The target is a tetrapod COMM domain-containing protein: MAAAVVPETDSIRRAVLLLNAVDPGRFPRLLSRLLQRLHLKAETSFSEEEEEKLQIAFSLEKQDLHLVLEAISFILEQAVYHNLKPASLQQQLQSIHLDQDKAEAFASAWAAAGQETIEKFRQRVLTPQKVIFMF

The starting design is a 69-residue minibinder: SNLSPAELEEALFQIFKNYFMDEAGAYRMTRLEALLQGNGELSEAQREELARARRAIRAQFIRDLRALQ

A model of the two together, with the target as the first chain:
Amino acid sequence: MAAAVVPETDSIRRAVLLLNAVDPGRFPRLLSRLLQRLHLKAETSFSEEEEEKLQIAFSLEKQDLHLVLEAISFILEQAVYHNLKPASLQQQLQSIHLDQDKAEAFASAWAAAGQETIEKFRQRVLTPQKVIFMF
Amino acid sequence: SNLSPAELEEALFQIFKNYFMDEAGAYRMTRLEALLQGNGELSEAQREELARARRAIRAQFIRDLRALQ
Repeated sequence: MAAAVVPETDSIRRAVLLLNAVDPGRFPRLLSRLLQRLHLKAETSFSEEEEEKLQIAFSLEKQDLHLVLEAISFILEQAVYHNLKPASLQQQLQSIHLDQDKAEAFASAWAAAGQETIEKFRQRVLTPQKVIFMF
Repeated sequence: SNLSPAELEEALFQIFKNYFMDEAGAYRMTRLEALLQGNGELSEAQREELARARRAIRAQFIRDLRALQ
């Protein structure tokens, strides 16, 4: 197995500490919502009302919420880029000290939606009009 | 080289995925660093560096497409 695909930077370490503090009962639903937004190509943009609900759900201040959301998005994009299998994603996340219940939630969300997300992205990228605009 | 339509489509997708995800990854890591330090917004220097990297990635993407022809 090659080098780690989720590097243990200071920002990732901080995000992992915050993620580990999240209630295990809420985390899988929140993660599924973010995965649904990944394939939209734009950065996830939550309304002010949605952000307030997320702050309550994560028990985080706004800045820490943004760090966590950005880190989750990064992790899922790395899974897409490297075509990680669910077990490999779980293993990578546990190696950077994410708790087992959180790493399992990532793996489950990836298994349930990863292939559909890749296929939706692929179809949008290979539309002839979009290929022309990239030049 | 002579690629079937399906082989060409797959090659284009792999090339685009490499460059799109690299650009997105670079942006997110820079964003994470800014958030860690309490700013929440990218500085002008960070934006300029990302724009420069984006141009370099796109230039390489175009070269790879031409090599496919």

The binder lays its first helix across a mostly helical site. At one end, the target offers Phe121, Val125 and Leu126, with Val80 and Tyr81 nearby. In the middle, its Phe74 sits between the acidic Glu70 and Glu77, and the far end includes Gln63, His66 and Leu67.

All structures and outcomes here are computed, not measured: each effect comes from comparing predicted interfaces. Every variant is made from the current lead, initially the starting design, and ranked against it.

## L32A, L35F and L65P

The binder's Leu32 rests on the target's Glu70 and Ala71, Leu35 meets Gln63, His66, Leu67 and Glu70, and Leu65 touches Phe135. What happens when they become alanine, phenylalanine and proline?

The variant ranks far worse, with no reliable pose to inspect. Alanine removes nonpolar surface and proline tends to break helices, but the blame cannot be assigned.

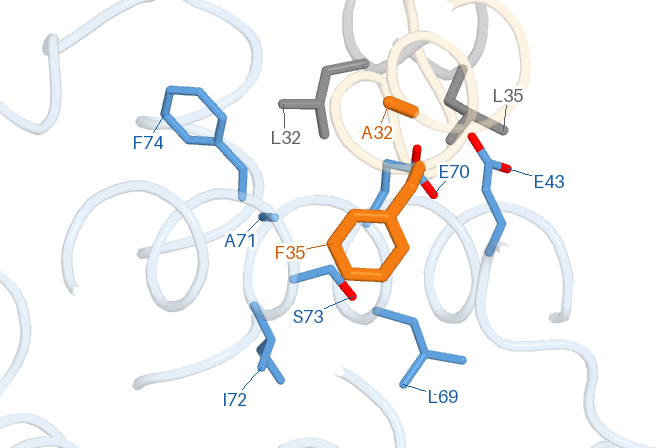
L35F and L32A on the earlier pose near target Glu70, Ala71 and Phe74, with old side chains gray, new ones orange and target residues blue. Dashes in these pictures mark polar contacts in a single prediction; the text goes by what most predictions agree on, which may be fewer bonds.

## E9I and R28W

Binder Glu9 touches target Leu126, while Arg28 lies against Phe74 and forms salt bridges with Glu70 and Glu77. How do isoleucine and tryptophan fare in their places?

The pair is computed to be strongly unfavorable, and the binder's placement becomes uncertain. Losing a positive charge between two acids is a plausible cause.

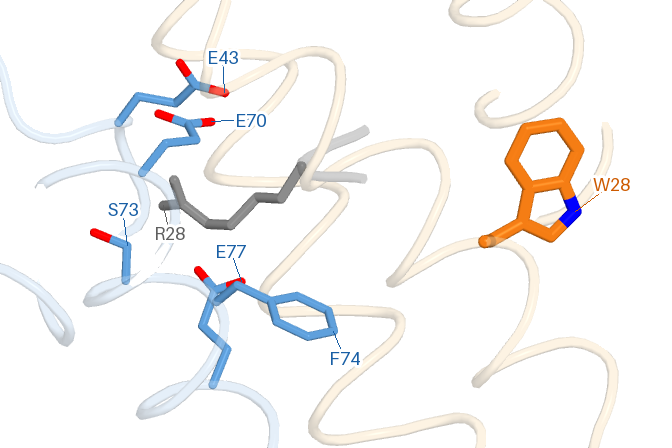
R28W on the earlier pose, beside target Glu70, Phe74 and Glu77.

## L32M

Late in the binder's first helix, Leu32 contacts target Glu70 and Ala71. What does methionine do here?

It ranks far better and becomes the current lead. Met32 keeps both contacts and adds the target's Ile12, Leu67 and Phe74. Its longer, flexible chain probably fills a nonpolar recess that branched leucine cannot, outweighing a lost backbone hydrogen bond between binder Leu35 and target Gln63.

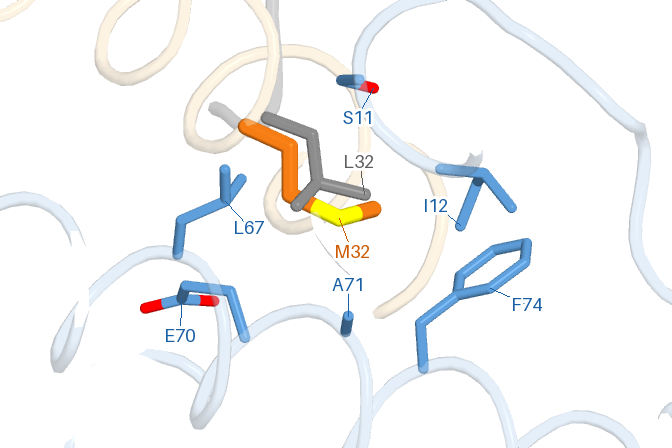
L32M among target Ile12, Leu67, Glu70, Ala71 and Phe74.

## M21L and M29K

Binder Met21 sits against target Glu77, Val80, Tyr81 and Phe121, and Met29 against Thr9 and Phe74. What if they become leucine and lysine?

The change is computed to be favorable, and both mutations carry forward. Leu21 keeps the same partners, Lys29 retains only Phe74, and binder Asp22 now nestles against target Tyr81. Leucine may fit this largely nonpolar patch with less flexibility to lose, though neither mutation is tested alone.

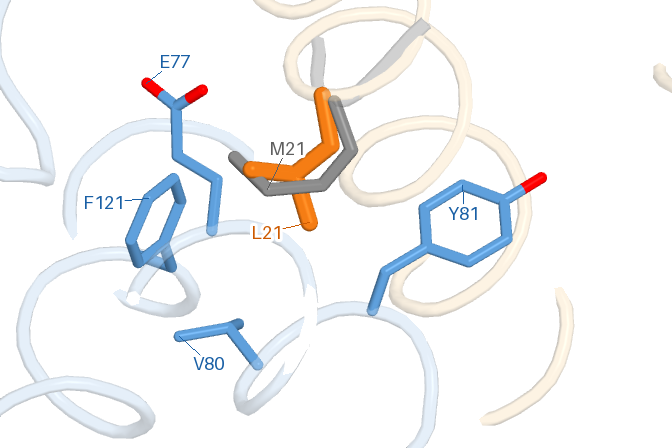
M21L with target Glu77, Val80, Tyr81 and Phe121.

## R31K, L35K and R54E

Binder Arg31 hydrogen-bonds to target His66 and pairs with Glu70, Leu35 covers His66 and Leu67, and Arg54 pairs with Glu43 from the second helix. How do two lysines and a glutamate compare?

They rank far worse. Lys31 and Glu54 hold no lasting contact, and Lys35 gives up target Leu67 while gaining hydrogen bonds to Gln63 and His66. Those bonds apparently cannot repay the lost salt bridges and nonpolar packing.

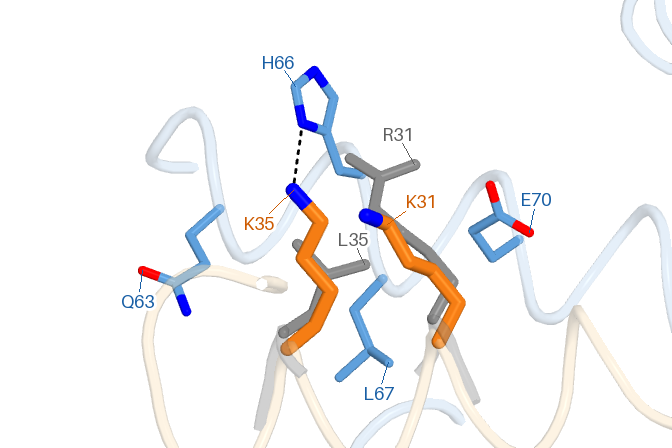
L35K and R31K near target Gln63, His66, Leu67 and Glu70.

## K17R

The binder's Lys17 donates a hydrogen bond to the backbone of target Tyr81. Does arginine make a difference?

The ranking hardly moves, so lysine stays. Arginine makes the same bond, with small packing changes elsewhere, suggesting that either long, positive donor serves.

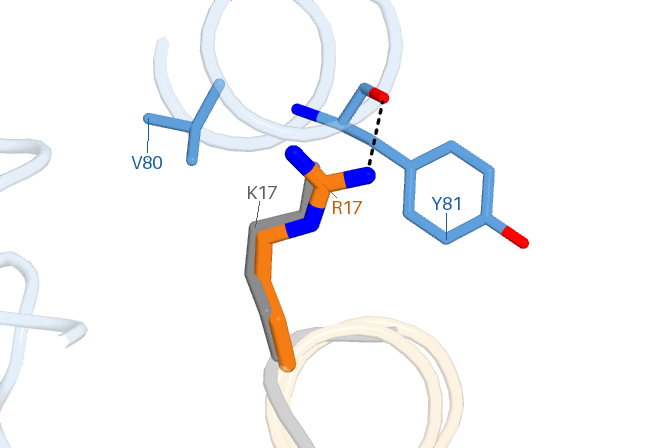
K17R beside target Val80 and Tyr81.

## F13L and F61I

Binder Phe13 lies among target Ile118, Phe121, Arg122, Val125 and Leu126, while Phe61 has no consistent contact in the current lead. What comes of trading these rings for leucine and isoleucine?

The result is computed to be strongly unfavorable, and no dependable pose emerges. Leucine may be too small for the patch under Phe13, although F61I could also disturb the binder's own fold.

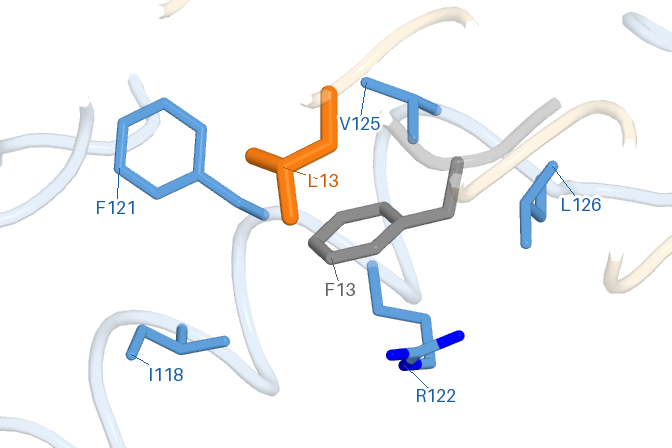
F13L on the earlier pose, with target Ile118, Phe121, Arg122, Val125 and Leu126.

## E9V and G38L

Binder Glu9 leans on target Leu126, and Gly38, in the loop between the binder's helices, grazes Gln63. What do valine and leucine bring?

This variant ranks far worse and cannot be placed with confidence. The modest original contacts do not explain that. Valine is a poor helix former, and the loop may need glycine's flexibility.

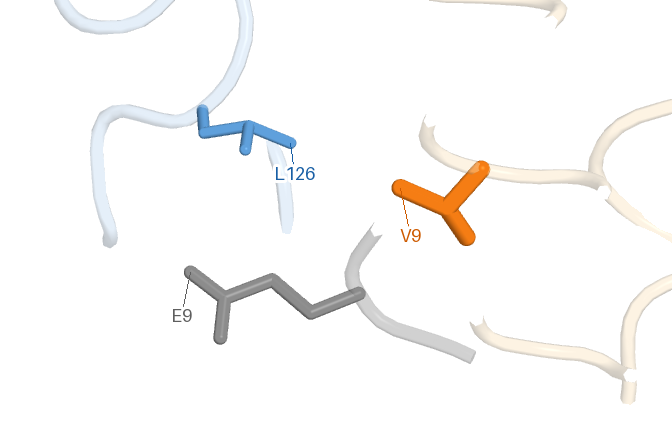
E9V on the earlier pose, next to target Leu126.

## N39H

In the same binder loop, Asn39 only brushes target Gln63. How does histidine do?

It ranks far worse. His39 gains a backbone hydrogen bond to Gln63, but the pose shifts, and binder Lys17 and Asp22 lose their hold on target Tyr81. A local gain seems to come at the cost of alignment farther along the helix.

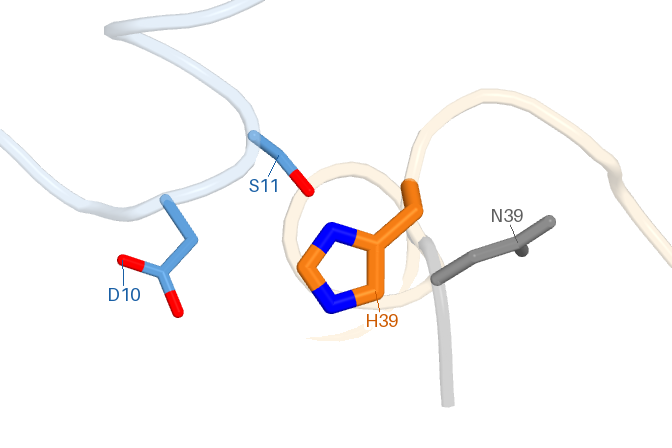
N39H near target Asp10 and Ser11, with the old binder laid onto the new pose.

## F16H, L36R and G40M

Binder Phe16 touches target Val125 and Met134, Leu36 meets Asp10, Ser11 and Arg14, and loop residue Gly40 skims Gln63. What follows from histidine, arginine and methionine at these positions?

The trio is computed to be favorable and becomes the current lead. His16 keeps Val125, Arg36 keeps leucine's partners, and Met40 settles onto target Lys62, Gln63 and His66. Binder Lys17 also gains a hydrogen bond to the backbone of target Val80. The added loop packing may help, as may a positive charge near Asp10, but neither is isolated.

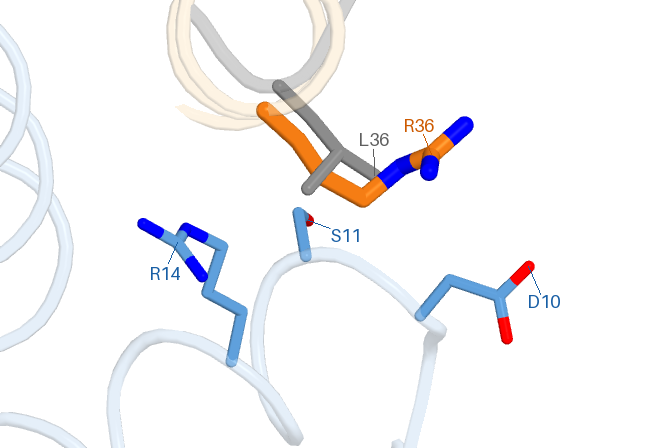
L36R with target Asp10, Ser11 and Arg14.

## H16F, K29M and R54Y

Binder His16 contacts target Val125, Lys29 contacts Phe74, and Arg54 bridges to Glu43. What if the first two revert and the third becomes tyrosine?

The variant ranks about level and is not kept. Phe16 adds target Gln129 and Met29 regains Thr9, while Tyr54 finds no stable partner. The salt bridge from Arg54 looks dispensable, unless the other changes mask its loss.

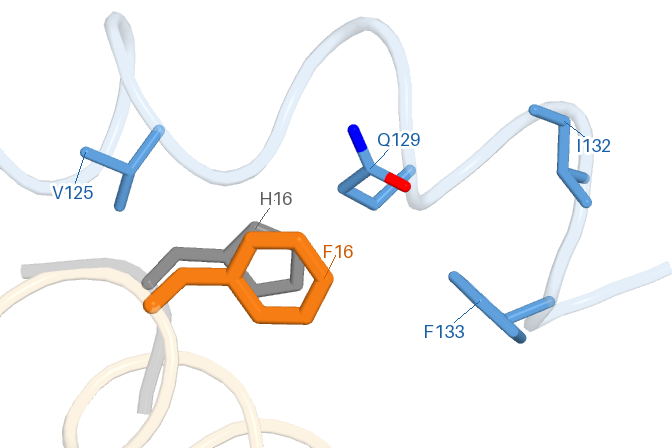
H16F near target Val125, Gln129, Ile132 and Phe133.

## L12F, A24Y and R28K

Binder Leu12 has no regular partner, and Ala24 just reaches target Ala42 and Glu77. Arg28 bridges target Glu70 and Glu77 while touching Ala42, Ser73 and Phe74. How do two new rings and a lysine fare?

They rank worse. Phe12 reaches target Leu126 and Tyr24 hydrogen-bonds to the backbone of Lys41, but Lys28 loses the salt bridge to Glu77, and binder Phe13 slips off target Phe121. Lysine probably cannot span both acids as arginine's broad tip does, though the rings may contribute.

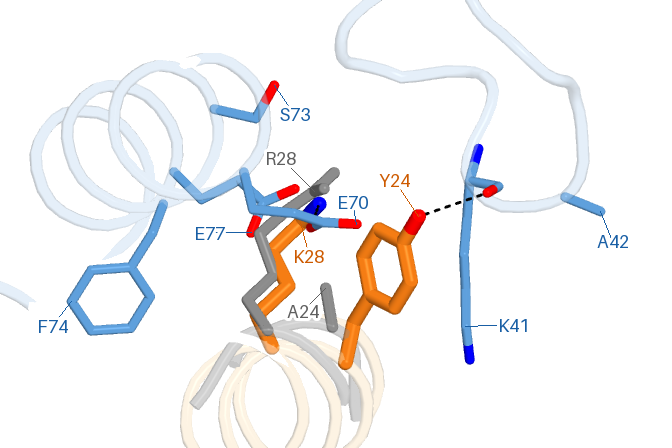
R28K and A24Y with target Lys41, Ala42, Glu70, Phe74 and Glu77.

## S1N and K29M

The binder's terminal Ser1 makes no lasting contact, and Lys29 rests on target Phe74. Do asparagine and methionine change anything?

The pair is computed to be roughly neutral, and the current lead stands. Met29 again adds target Thr9, a contact that appears to be worth little.

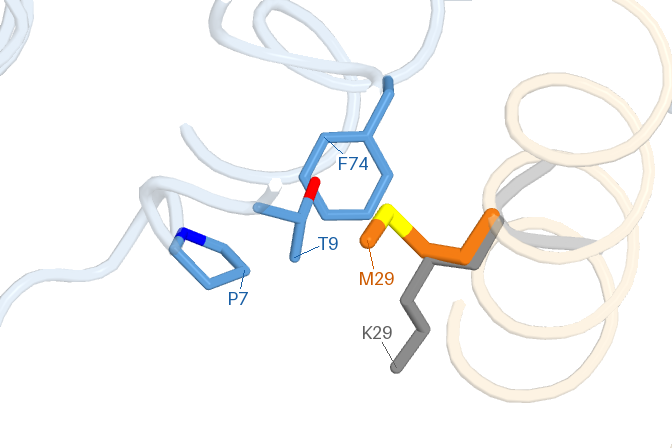
K29M beside target Pro7, Thr9 and Phe74.

## L65W

Leu65, late in the binder's second helix, has no persistent target contact in the current lead. What does a much larger tryptophan do?

It ranks about the same and is left behind. The ring only grazes target Phe133, probably too lightly to matter.

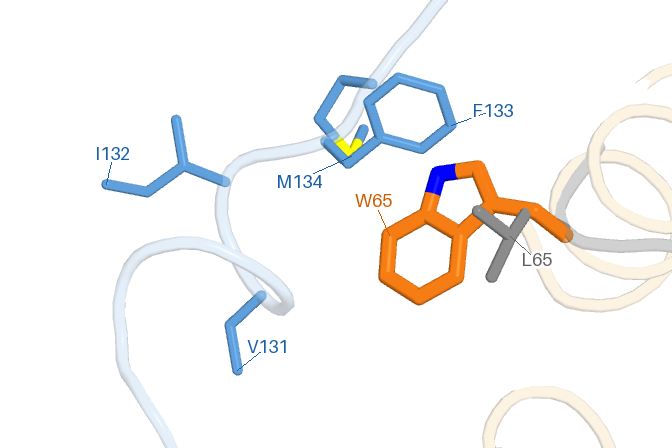
L65W near target Val131, Ile132, Phe133 and Met134.

## L21Y, A24V and R31K

Binder Leu21 fits against target Glu77, Val80, Tyr81 and Phe121, Ala24 brushes Ala42 and Glu77, and Arg31 bonds to His66 and Glu70. Where do tyrosine, valine and lysine leave the design?

Together they are computed to be strongly unfavorable. Val24 touches target Glu77, but Tyr21 loses Phe121, and Lys31 lies against Glu70 without the salt bridge or the hydrogen bond to His66. Both variants containing R31K fall sharply, which points toward a need for arginine without proving it.

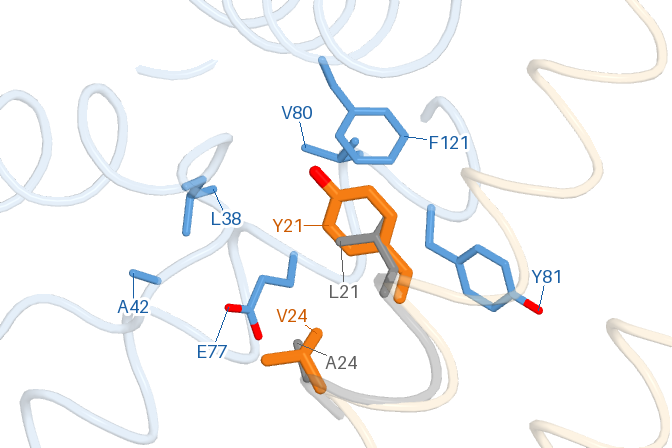
L21Y and A24V with target Ala42, Glu77, Val80, Tyr81 and Phe121.

## F13Q, L21V and R28I

Binder Phe13 covers the patch around target Phe121, Leu21 sits by Val80 and Tyr81, and Arg28 links Glu70 and Glu77. What happens with glutamine, valine and isoleucine?

The variant ranks far worse, leaving no trustworthy pose. Removing an aromatic ring, shortening a nonpolar side chain and deleting a charge probably weakens several parts of the predicted interface at once.

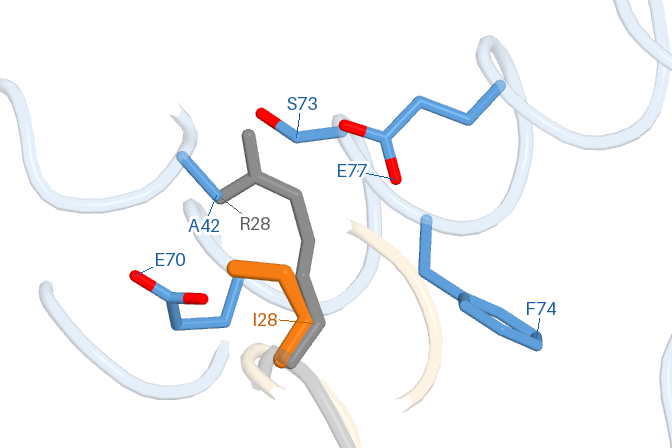
R28I on the earlier pose, near target Glu70, Phe74 and Glu77.

## F20L

The binder's Phe20 touches target His39, Lys41, Phe121 and Arg124. How does leucine compare?

The ranking is essentially unchanged, and phenylalanine stays. Leu20 contacts target Arg124 and Val125, while binder Arg28 gains a hydrogen bond to the backbone of target Ala42. Small adjustments seem to compensate for the missing ring.

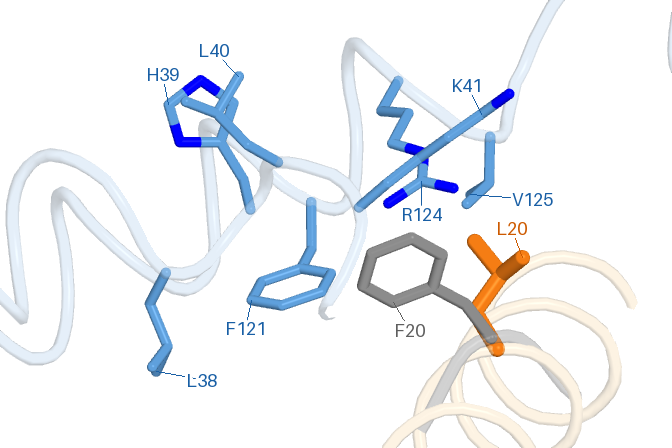
F20L among target His39, Lys41, Phe121, Arg124 and Val125.

## L12Y and K29M

Binder Leu12 lacks a steady partner, and Lys29 touches target Phe74. What is the effect of tyrosine and methionine?

It is computed to be about neutral, so neither is kept. Tyr12 reaches target Val125, Leu126 and Met134, and Met29 picks up Thr9. The contacts do not explain why this extra packing earns nothing.

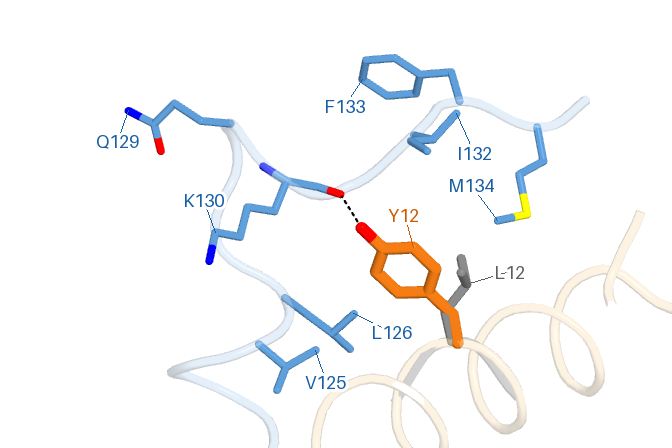
L12Y near target Val125, Leu126 and Met134.

## L8V and N18D

Binder Leu8 makes no sustained contact, while Asn18 lies against target Tyr81. Do valine and aspartate shift the balance?

The variant ranks alongside the current lead, which stays. Val8 remains uninvolved, and Asp18 keeps the Tyr81 contact, presumably because it is so close to asparagine in shape.

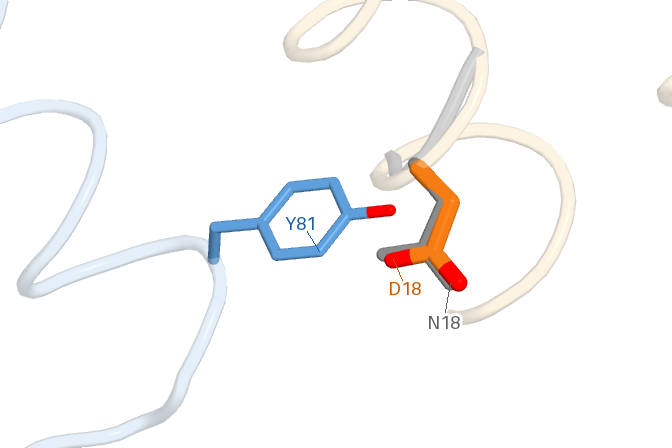
N18D beside target Tyr81.

## What this target wants

The best design overall has this sequence: SNLSPAELEEALFQIHKNYFLDEAGAYRKTRMEALRQGNMELSEAQREELARARRAIRAQFIRDLRALQ

It carries F16H, M21L, M29K, L32M, L36R and G40M, ranks far better than the start, and has a confidently predicted interface.

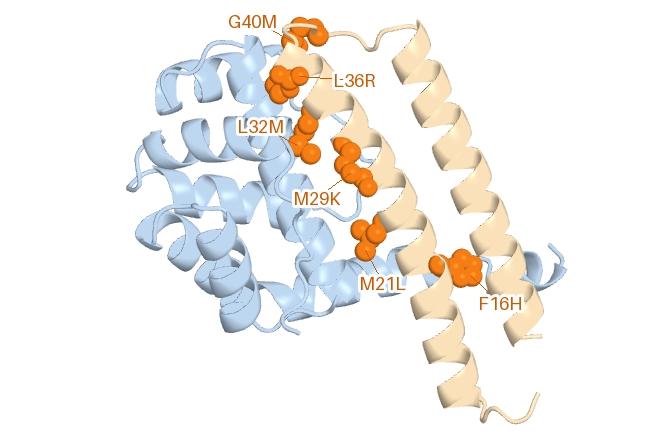
The final complex, with the target pale blue, the binder pale orange and side chains that differ from the start as orange spheres.

The predictions favor one long helix that matches nonpolar patches with nonpolar side chains and acids with arginines. The clearest preference is for methionine at binder position 32, reaching toward target Ile12, Leu67 and Phe74. The top design also places Phe13 on the patch around target Phe121, and Leu21 against Val80 and Tyr81. Its Arg28 spans target Glu70 and Glu77, and its Arg31 links Glu70 and His66. The evidence for these four binder positions comes from combined mutations, so it is less certain.

Hydrogen bonds from binder Lys17 and Asp22 to target Tyr81 appear worth preserving, and His16, Arg36 and Met40 are favored as a group. There is latitude for arginine at binder position 17, leucine at 20, methionine at 29 and tryptophan at 65, though extra contacts at the edges do not reliably help.

The predictions disfavor histidine at binder position 39, along with combinations that replace Phe13, Arg28 or Arg31, even with a similar residue. They also argue for caution with isoleucine or valine at position 9, leucine in place of Gly38, and proline in the second helix, each seen only alongside other mutations.